# Antibody variants against a bacterial aldolase

The target is a bacterial 4-hydroxy-4-methyl-2-oxoglutarate aldolase.

Target sequence: MPPATADLCDAHSDVVKVCQTLFRSFGQVAAFHGPIRTLSVLDDNALVRQTLERPGQGAVLVVNGGGSLKRALVGDNLAKLAIDNGWAGIVVHGAVRDTAVINTMNVGVKALGTVPLRADRDAIGEIDIPTAFGGVIFTPGDWLYADEDGLIVSPHRLHD

Starting antibody Fv, numbered sequentially along each chain: VH: QVQLQQSGPRLVRPSQTLSLTCAISGDSVSRRLGSWSWIRQSPSRGLEWLGRTNLGSKWFNDYAVSVKSRITVNPDTSRNQFTLQLNSVTPEDTALYYCARPLKVGGVFYGSVFGYWGQGTLVTVSS VL: QSALTQPASVSGSPGQSITISCTGTSSDVGRMNFLNWYQQHPDKAPKVLLYEVSIRLSGVSSRFSGSKSGNTASLTISGLQAEDQADYHCSSWGPYRTLVFGGGTKLTVL

Here is the predicted structure of the unmutated complex.
Amino acid sequence: MPPATADLCDAHSDVVKVCQTLFRSFGQVAAFHGPIRTLSVLDDNALVRQTLERPGQGAVLVVNGGGSLKRALVGDNLAKLAIDNGWAGIVVHGAVRDTAVINTMNVGVKALGTVPLRADRDAIGEIDIPTAFGGVIFTPGDWLYADEDGLIVSPHRLHD
Amino acid sequence: QVQLQQSGPRLVRPSQTLSLTCAISGDSVSRRLGSWSWIRQSPSRGLEWLGRTNLGSKWFNDYAVSVKSRITVNPDTSRNQFTLQLNSVTPEDTALYYCARPLKVGGVFYGSVFGYWGQGTLVTVSS
Amino acid sequence: QSALTQPASVSGSPGQSITISCTGTSSDVGRMNFLNWYQQHPDKAPKVLLYEVSIRLSGVSSRFSGSKSGNTASLTISGLQAEDQADYHCSSWGPYRTLVFGGGTKLTVL
Repeated sequence: MPPATADLCDAHSDVVKVCQTLFRSFGQVAAFHGPIRTLSVLDDNALVRQTLERPGQGAVLVVNGGGSLKRALVGDNLAKLAIDNGWAGIVVHGAVRDTAVINTMNVGVKALGTVPLRADRDAIGEIDIPTAFGGVIFTPGDWLYADEDGLIVSPHRLHD
Repeated sequence: QVQLQQSGPRLVRPSQTLSLTCAISGDSVSRRLGSWSWIRQSPSRGLEWLGRTNLGSKWFNDYAVSVKSRITVNPDTSRNQFTLQLNSVTPEDTALYYCARPLKVGGVFYGSVFGYWGQGTLVTVSS
Repeated sequence: QSALTQPASVSGSPGQSITISCTGTSSDVGRMNFLNWYQQHPDKAPKVLLYEVSIRLSGVSSRFSGSKSGNTASLTISGLQAEDQADYHCSSWGPYRTLVFGGGTKLTVL
């Protein structure tokens, strides 16, 4: 069982940073953790797909969509790619869709909300550049821990 | 197509501020082009990443620990350039300085790897 | 600096295969697949060969390949050619929002 974020905060208050974004949770996996990969995109999910097609090796993909709710950055096909390619979870600063399907899958997804309109596919964005939202900086290779109580980041692994 | 052209002094005295400029041509600085970095190279230290400025909703910076107290990297969108300021230099700051930006494939910047480099500026710090 | 460790020099004859190592820690090379390789000829800036351990940049010969095991990455050059004589650098994301480079390896083609 991965440690609860509350317990990690109690044990590591000197290094953890708590993301203050209010997320909704999707998928059957309520708690997930891993090293961070980052994307920065705007209403375009081609880069999200390209990244999830690569081996995740237990990483959490953080997608900074700028907080836009105009188009969904992740749907059921991308959630399936995350499962198939070994991603520990997806965190979306933006919207998702196909949540009735995602909620039947063994995947962890946090997002701001839902929208039925799909994203553009122009493959424009940034990969593995530090990105910021919710009062924290998400840095490639740092660690992310998420559960029902929230989401924290740390410059190093906090669990065995 | 894209070129990074560096300018600035080649000799700086100890305790002064080293200032370099990197002008961008063949493309433009935009809010979505990613990050802009300075890297230096010396025989004793090899390649050393110094810092970057990043464009999110606003500009924000990351700096190497070894220089964090002395460095500033600034974008200048009106002149399509960015600058390095390194305060309180010592002879250990003598190096070949490069500006660089992430590798771009299609519309995507890859932040862990530098695809475009300036021509290099050899800066000597001595009395 | 928490530099990545590379051998200072490596040599080989035309047609041979050589390998250049890049060793870091669990905080950089061992952390994720952020390991990149650059080739640098004299008086020139580094050029990307491989990124994300093994992905060749378009136009890079298939003679160049990369791998990683634990905290050590390797660049292998097969069918060594005279124009491969250059300096080779590895890089990765490091701790504390940093990027780190290896010390560099001078490849001599004999």

All structures and outcomes described here are computed predictions, and none has been checked by experiment.

## 1. Light-chain R97→G

Judged against the starting design, the light-chain R97→G variant has a firmer predicted hold on the target. In CDR-L3, the arginine lies against target I137 and T139, whereas glycine only grazes target T139 and D142. The lost contact does not explain the gain, though a long, charged side chain may be costly to hold beside an isoleucine. The edit is carried forward.

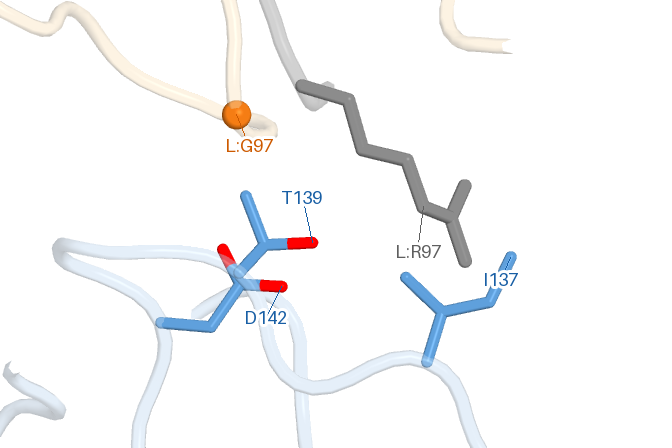
Light-chain R97→G near target I137, T139 and D142, with the old side chain in gray, the new residue in orange and the target's residues in blue. Dashes in these pictures mark polar contacts in a single prediction; the text counts only contacts that most of the models share.

## 2. Heavy-chain G111→N

In silico, affinity with heavy-chain G111→N declines sharply relative to the best design so far. This CDR-H3 glycine hydrogen-bonds to target I127, backbone to backbone. The variant cannot be placed reliably on the target, so there are no new contacts to explain the loss. In this design, the surroundings may not accommodate the added side chain. The edit is not kept.

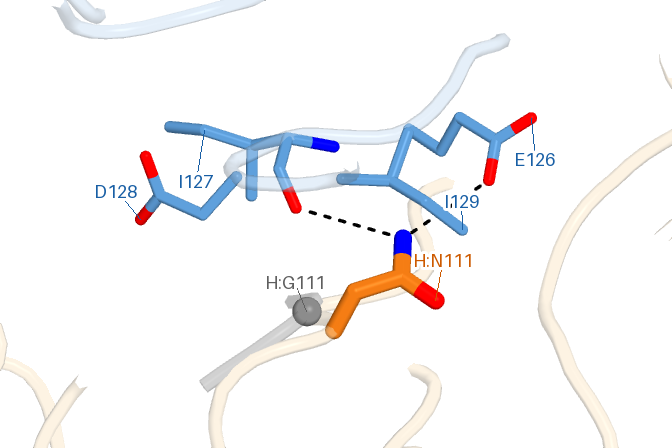
Heavy-chain G111→N, with target E126, I127, D128 and I129.

## 3. Heavy-chain V108→T

Heavy-chain V108→T is predicted to weaken affinity greatly. The CDR-H3 valine rests against target L47 and I127, and threonine reaches the same residues. The side chains are nearly alike in shape, but threonine has a hydroxyl in place of a methyl group. The likely cost is that this hydroxyl gives up water to sit on a hydrophobic patch. Valine stays.

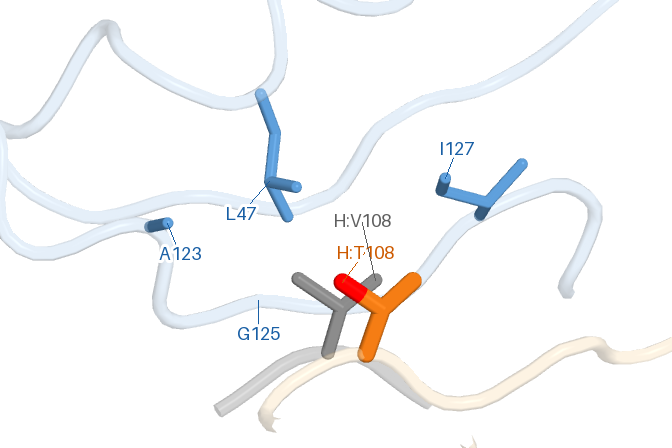
Heavy-chain V108→T among target L47, A123, G125 and I127.

## 4. Light-chain M32→Y

If the binder acquires light-chain M32→Y, the complex is expected to be less stable. The CDR-L1 methionine fits against target P35 and R37, while tyrosine keeps only P35. Neighboring light-chain R31 also loses its packing against target G141 and its hydrogen bond to that backbone. A rigid ring seems to follow this surface less well than a flexible chain, and methionine is retained.

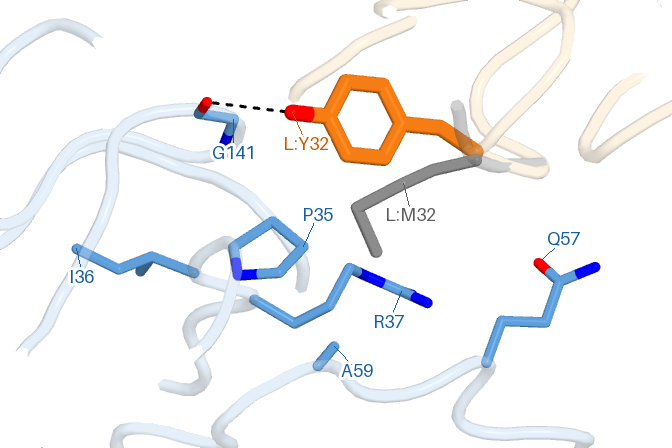
Light-chain M32→Y, with target P35, R37, Q57 and G141.

## 5. Light-chain N33→E

For light-chain N33→E, predicted binding is about steady. Both side chains at this CDR-L1 position only brush target Q57, so the added charge has no close partner. Nearby, light-chain R31 gains a hydrogen bond to the backbone of target P155, while light-chain M32 loses its packing with target P35 and R37. These shifts may offset each other. The best design so far is unchanged.

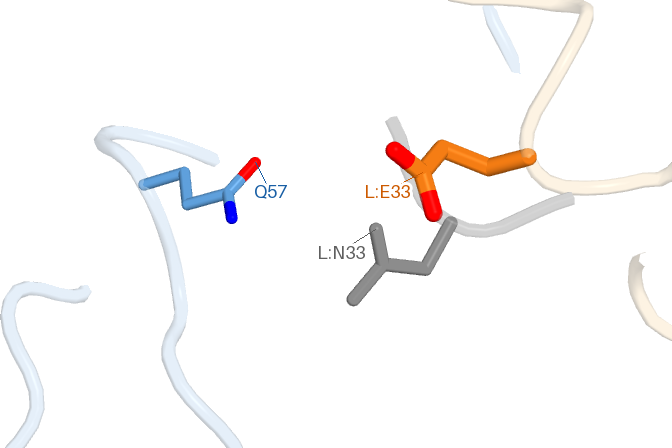
Light-chain N33→E beside target Q57.

## 6. Heavy-chain L33→V

Compared with the best design so far, the heavy-chain L33→V variant has a firmer modelled hold. Leucine in CDR-H1 contacts target S40 and E126, and the shorter valine touches only E126. No added contact accounts for the gain. Valine's branching close to the backbone may simply suit the local shape of the loop better. The edit is carried forward alongside light-chain R97→G.

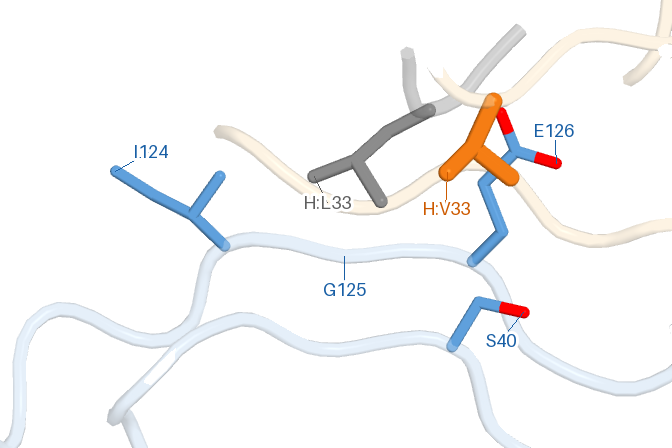
Heavy-chain L33→V, with target S40, I124, G125 and E126.

## 7. Heavy-chain R32→K

The computed affinity of the heavy-chain R32→K variant is on par with the best design so far. The CDR-H1 arginine skims target L42 and G66, and lysine skims L42 alone. Elsewhere, light-chain N33 gains a hydrogen bond to target Q57. Exchanging positive side chains at such a lightly engaged position appears to matter little, and arginine stays.

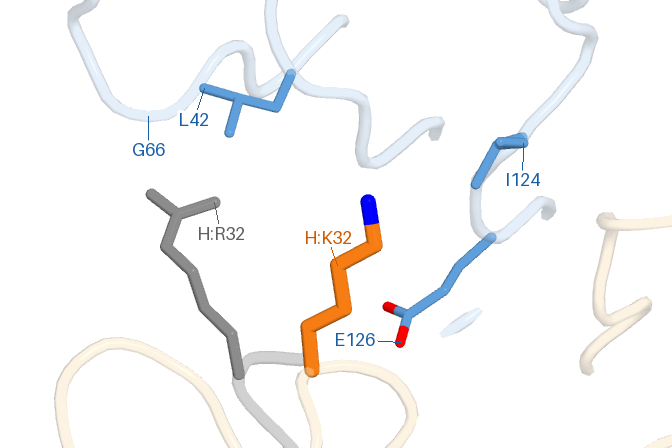
Heavy-chain R32→K near target L42, G66, I124 and E126.

## 8. Heavy-chain N54→R

Heavy-chain N54→R greatly weakens predicted affinity. The CDR-H2 asparagine makes only glancing contact with target I129 and P130. Arginine presses against I129 and hydrogen-bonds to the P130 backbone, and heavy-chain V108 and light-chain W93 also gain packing. However, heavy-chain V33, S35 and F60 lose their contacts with target E126, I129 and P130, respectively. The long side chain probably makes room for itself at its neighbors' expense. The edit is dropped.

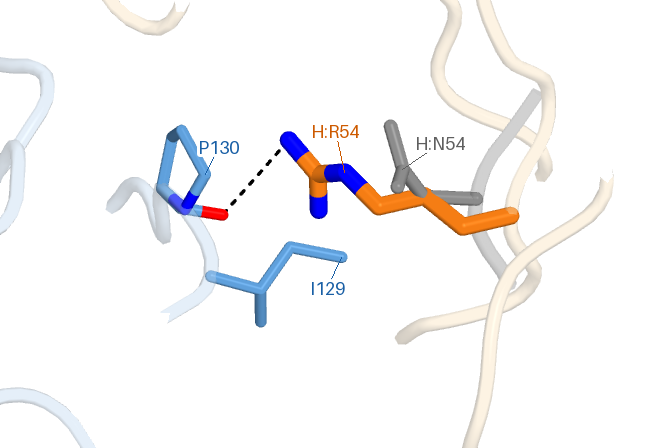
Heavy-chain N54→R beside target I129 and P130, with the old binder laid onto the new pose.

## 9. Heavy-chain G111→M

With heavy-chain G111→M, the complex is expected to be far less stable. Glycine's backbone bond to target I127 brings CDR-H3 close to the target, where a long hydrophobic side chain may be hard to fit. The variant yields no dependable structure of the complex, so this explanation is tentative. Methionine is not adopted.

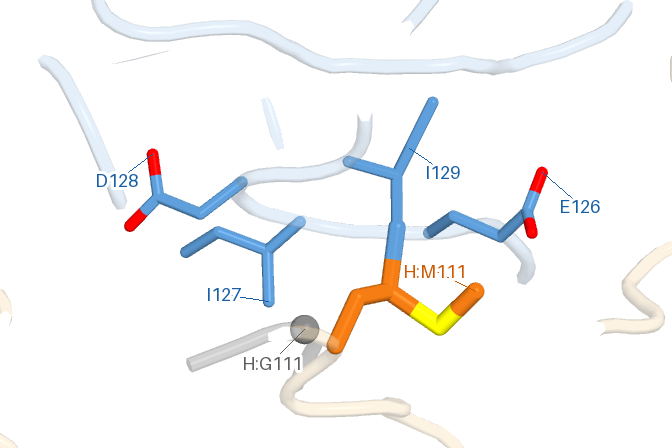
Heavy-chain G111→M, with target E126, I127, D128 and I129.

## 10. Light-chain E52→L

For light-chain E52→L, computed binding is much lower. The CDR-L2 glutamate forms salt bridges with target R37 and R54, although it also lies near the like charge of target D128. How the leucine variant sits on the target is uncertain, but leucine cannot pair with either arginine. The salt bridges apparently outweigh any repulsion, and glutamate is retained.

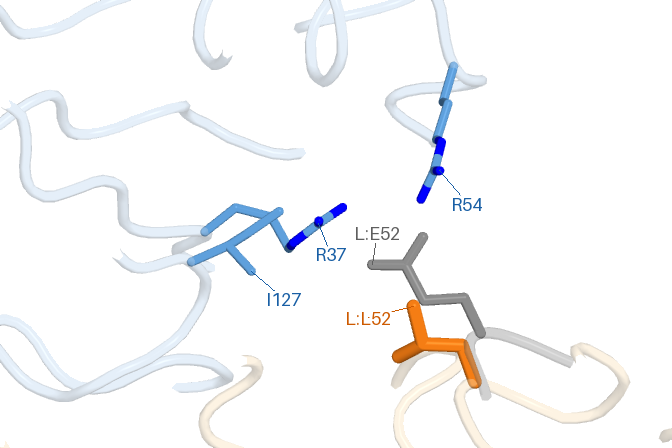
Light-chain E52→L, with target R37, R54 and I127.

## 11. Heavy-chain G111→N

Judged against the best design so far, heavy-chain G111→N gives a firmer predicted hold. Asparagine preserves the backbone pairing with target I127, adds hydrogen bonds to target E126 and the I127 backbone, and lies against target D128 and I129. Heavy-chain R31 gains a salt bridge to target E126 and light-chain W93 gains packing with target D128, while heavy-chain R52 and F60 let go of target P130 and T131, respectively.

The same edit fares far worse in round 2, and the only sequence difference is heavy-chain L33→V. Since heavy-chain V33 and N111 both touch target E126, valine may permit an arrangement there that leucine hinders. The edit is carried forward.

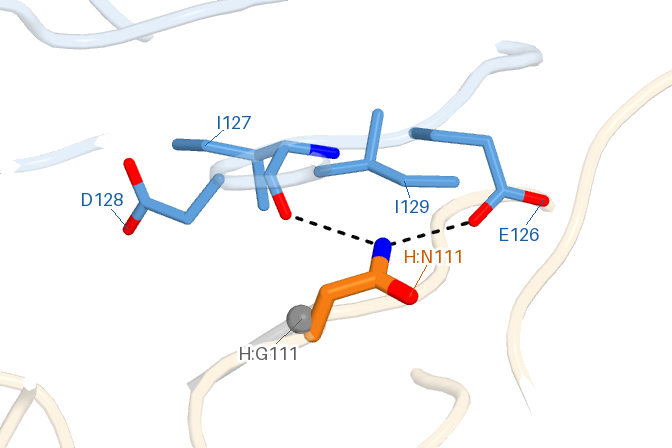
Heavy-chain G111→N alongside target E126, I127, D128 and I129.

## 12. Heavy-chain V33→F

In silico, the heavy-chain V33→F variant roughly matches the best design so far in affinity. Valine touches only target E126, while phenylalanine also spreads over target S40, V41, I124 and G125. Heavy-chain G34 and N54 and light-chain K68 gain contacts too. In exchange, heavy-chain R31 loses its salt bridge to target E126, and heavy-chain F60 leaves target P130 and I137. A large side chain can evidently fit here, but gains and losses seem to cancel. Valine stays.

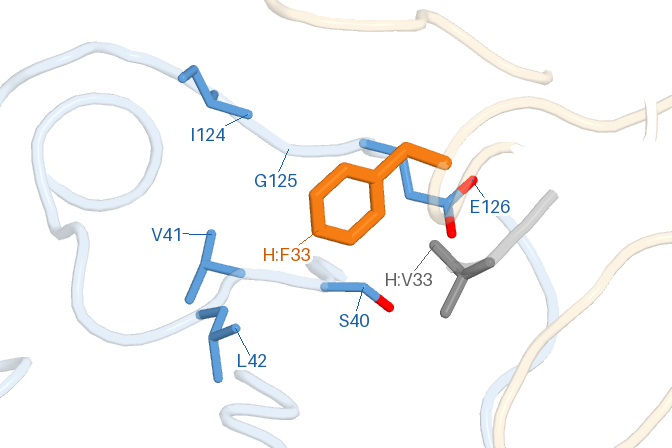
Heavy-chain V33→F, with target S40, V41, I124, G125 and E126.

## 13. Heavy-chain N54→R

Heavy-chain N54→R, now in the presence of heavy-chain N111, is again predicted to weaken affinity greatly. Asparagine rests on target P130, whereas arginine lies against target I129, and the binder shifts on the target. Some contacts form, including a salt bridge from light-chain R31 to target D142, but heavy-chain R31 loses its bridge to target E126 and heavy-chain F60 leaves target P130 and I137. The loss of F60 packing echoes round 8 and may contribute, though round 12 suggests it is not the whole cause. The edit is dropped.

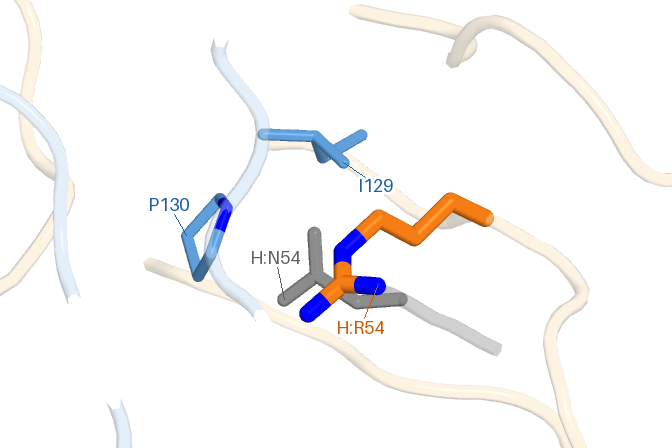
Heavy-chain N54→R near target I129 and P130.

## 14. Heavy-chain N111→T

If the binder takes on heavy-chain N111→T, the modelled complex is far less stable. Asparagine hydrogen-bonds to target E126 and I127, while the threonine variant has no trustworthy placement. Threonine is polar too, but it is shorter and branches next to the backbone, so it may miss those partners or disturb the backbone pairing. Asparagine is retained.

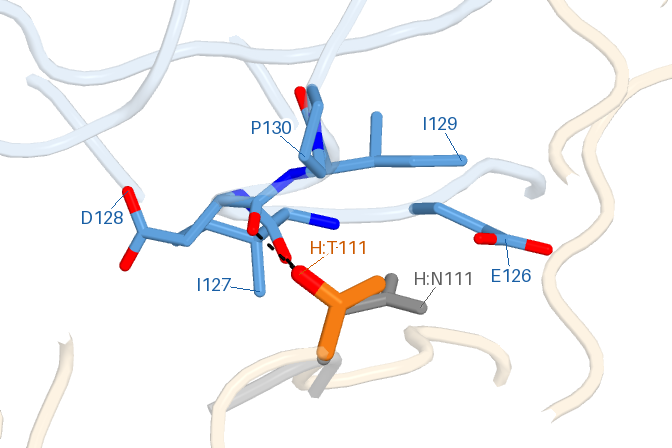
Heavy-chain N111→T, with target E126 through P130.

## 15. Heavy-chain F109→K

For heavy-chain F109→K, predicted binding is lower. Either residue at this CDR-H3 position pairs its backbone with target G125 and I127 and lies against target E126. Lysine adds a salt bridge to E126, but heavy-chain R31 loses its own. The variant thus appears to give up an aromatic surface merely to change the glutamate's partner. Phenylalanine stays.

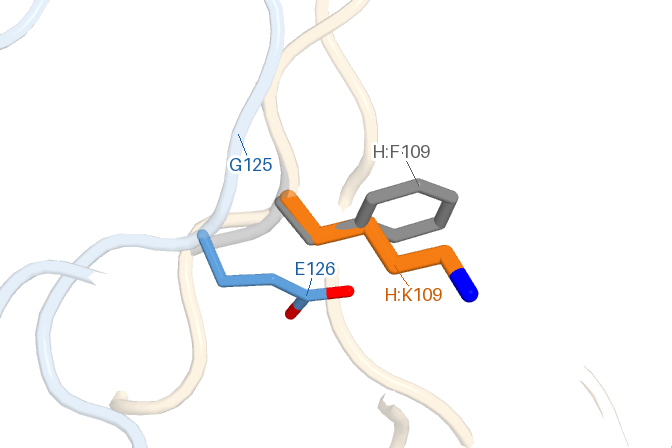
Heavy-chain F109→K beside target G125 and E126.

## The final design and what the target favors

The best design overall combines light-chain R97→G + heavy-chain L33→V + heavy-chain G111→N, and its predicted binding is far better than that of the starting design.

Final sequence: VH: QVQLQQSGPRLVRPSQTLSLTCAISGDSVSRRVGSWSWIRQSPSRGLEWLGRTNLGSKWFNDYAVSVKSRITVNPDTSRNQFTLQLNSVTPEDTALYYCARPLKVGGVFYNSVFGYWGQGTLVTVSS VL: QSALTQPASVSGSPGQSITISCTGTSSDVGRMNFLNWYQQHPDKAPKVLLYEVSIRLSGVSSRFSGSKSGNTASLTISGLQAEDQADYHCSSWGPYGTLVFGGGTKLTVL

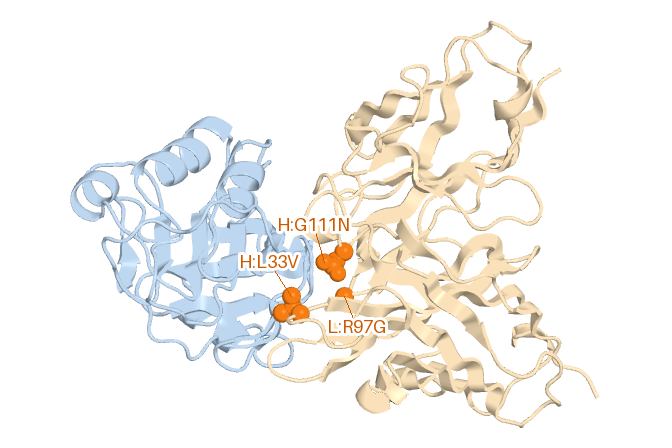
The whole final complex, with the target in pale blue, the binder in pale orange and the side chains that differ from the start as orange spheres.

The predictions favor a CDR-H3 whose backbone, at heavy-chain positions 107, 109 and 111, pairs with the target strand at G125 and I127. Heavy-chain 108 does better with hydrophobic valine against target L47 than with threonine, and heavy-chain 109 with phenylalanine than with lysine. Asparagine is favored at heavy-chain 111 when heavy-chain 33 is valine, but not when it is leucine, so these positions are best chosen together.

Around that strand, the favored design pairs light-chain E52 with target R37 and R54, and heavy-chain R31 with target E126. It keeps flexible light-chain M32 against target P35 and R37, compact heavy-chain N54 beside target P130, and glycine at light-chain 97. Aromatic heavy-chain F60 and Y110 and light-chain F34 and W93 supply further packing, though no edit tests them.

The predictions argue against methionine or threonine at heavy-chain 111, arginine at heavy-chain 54, tyrosine at light-chain 32 and a hydrophobic replacement for light-chain E52. They also favor judging each added contact by what it displaces elsewhere in the interface.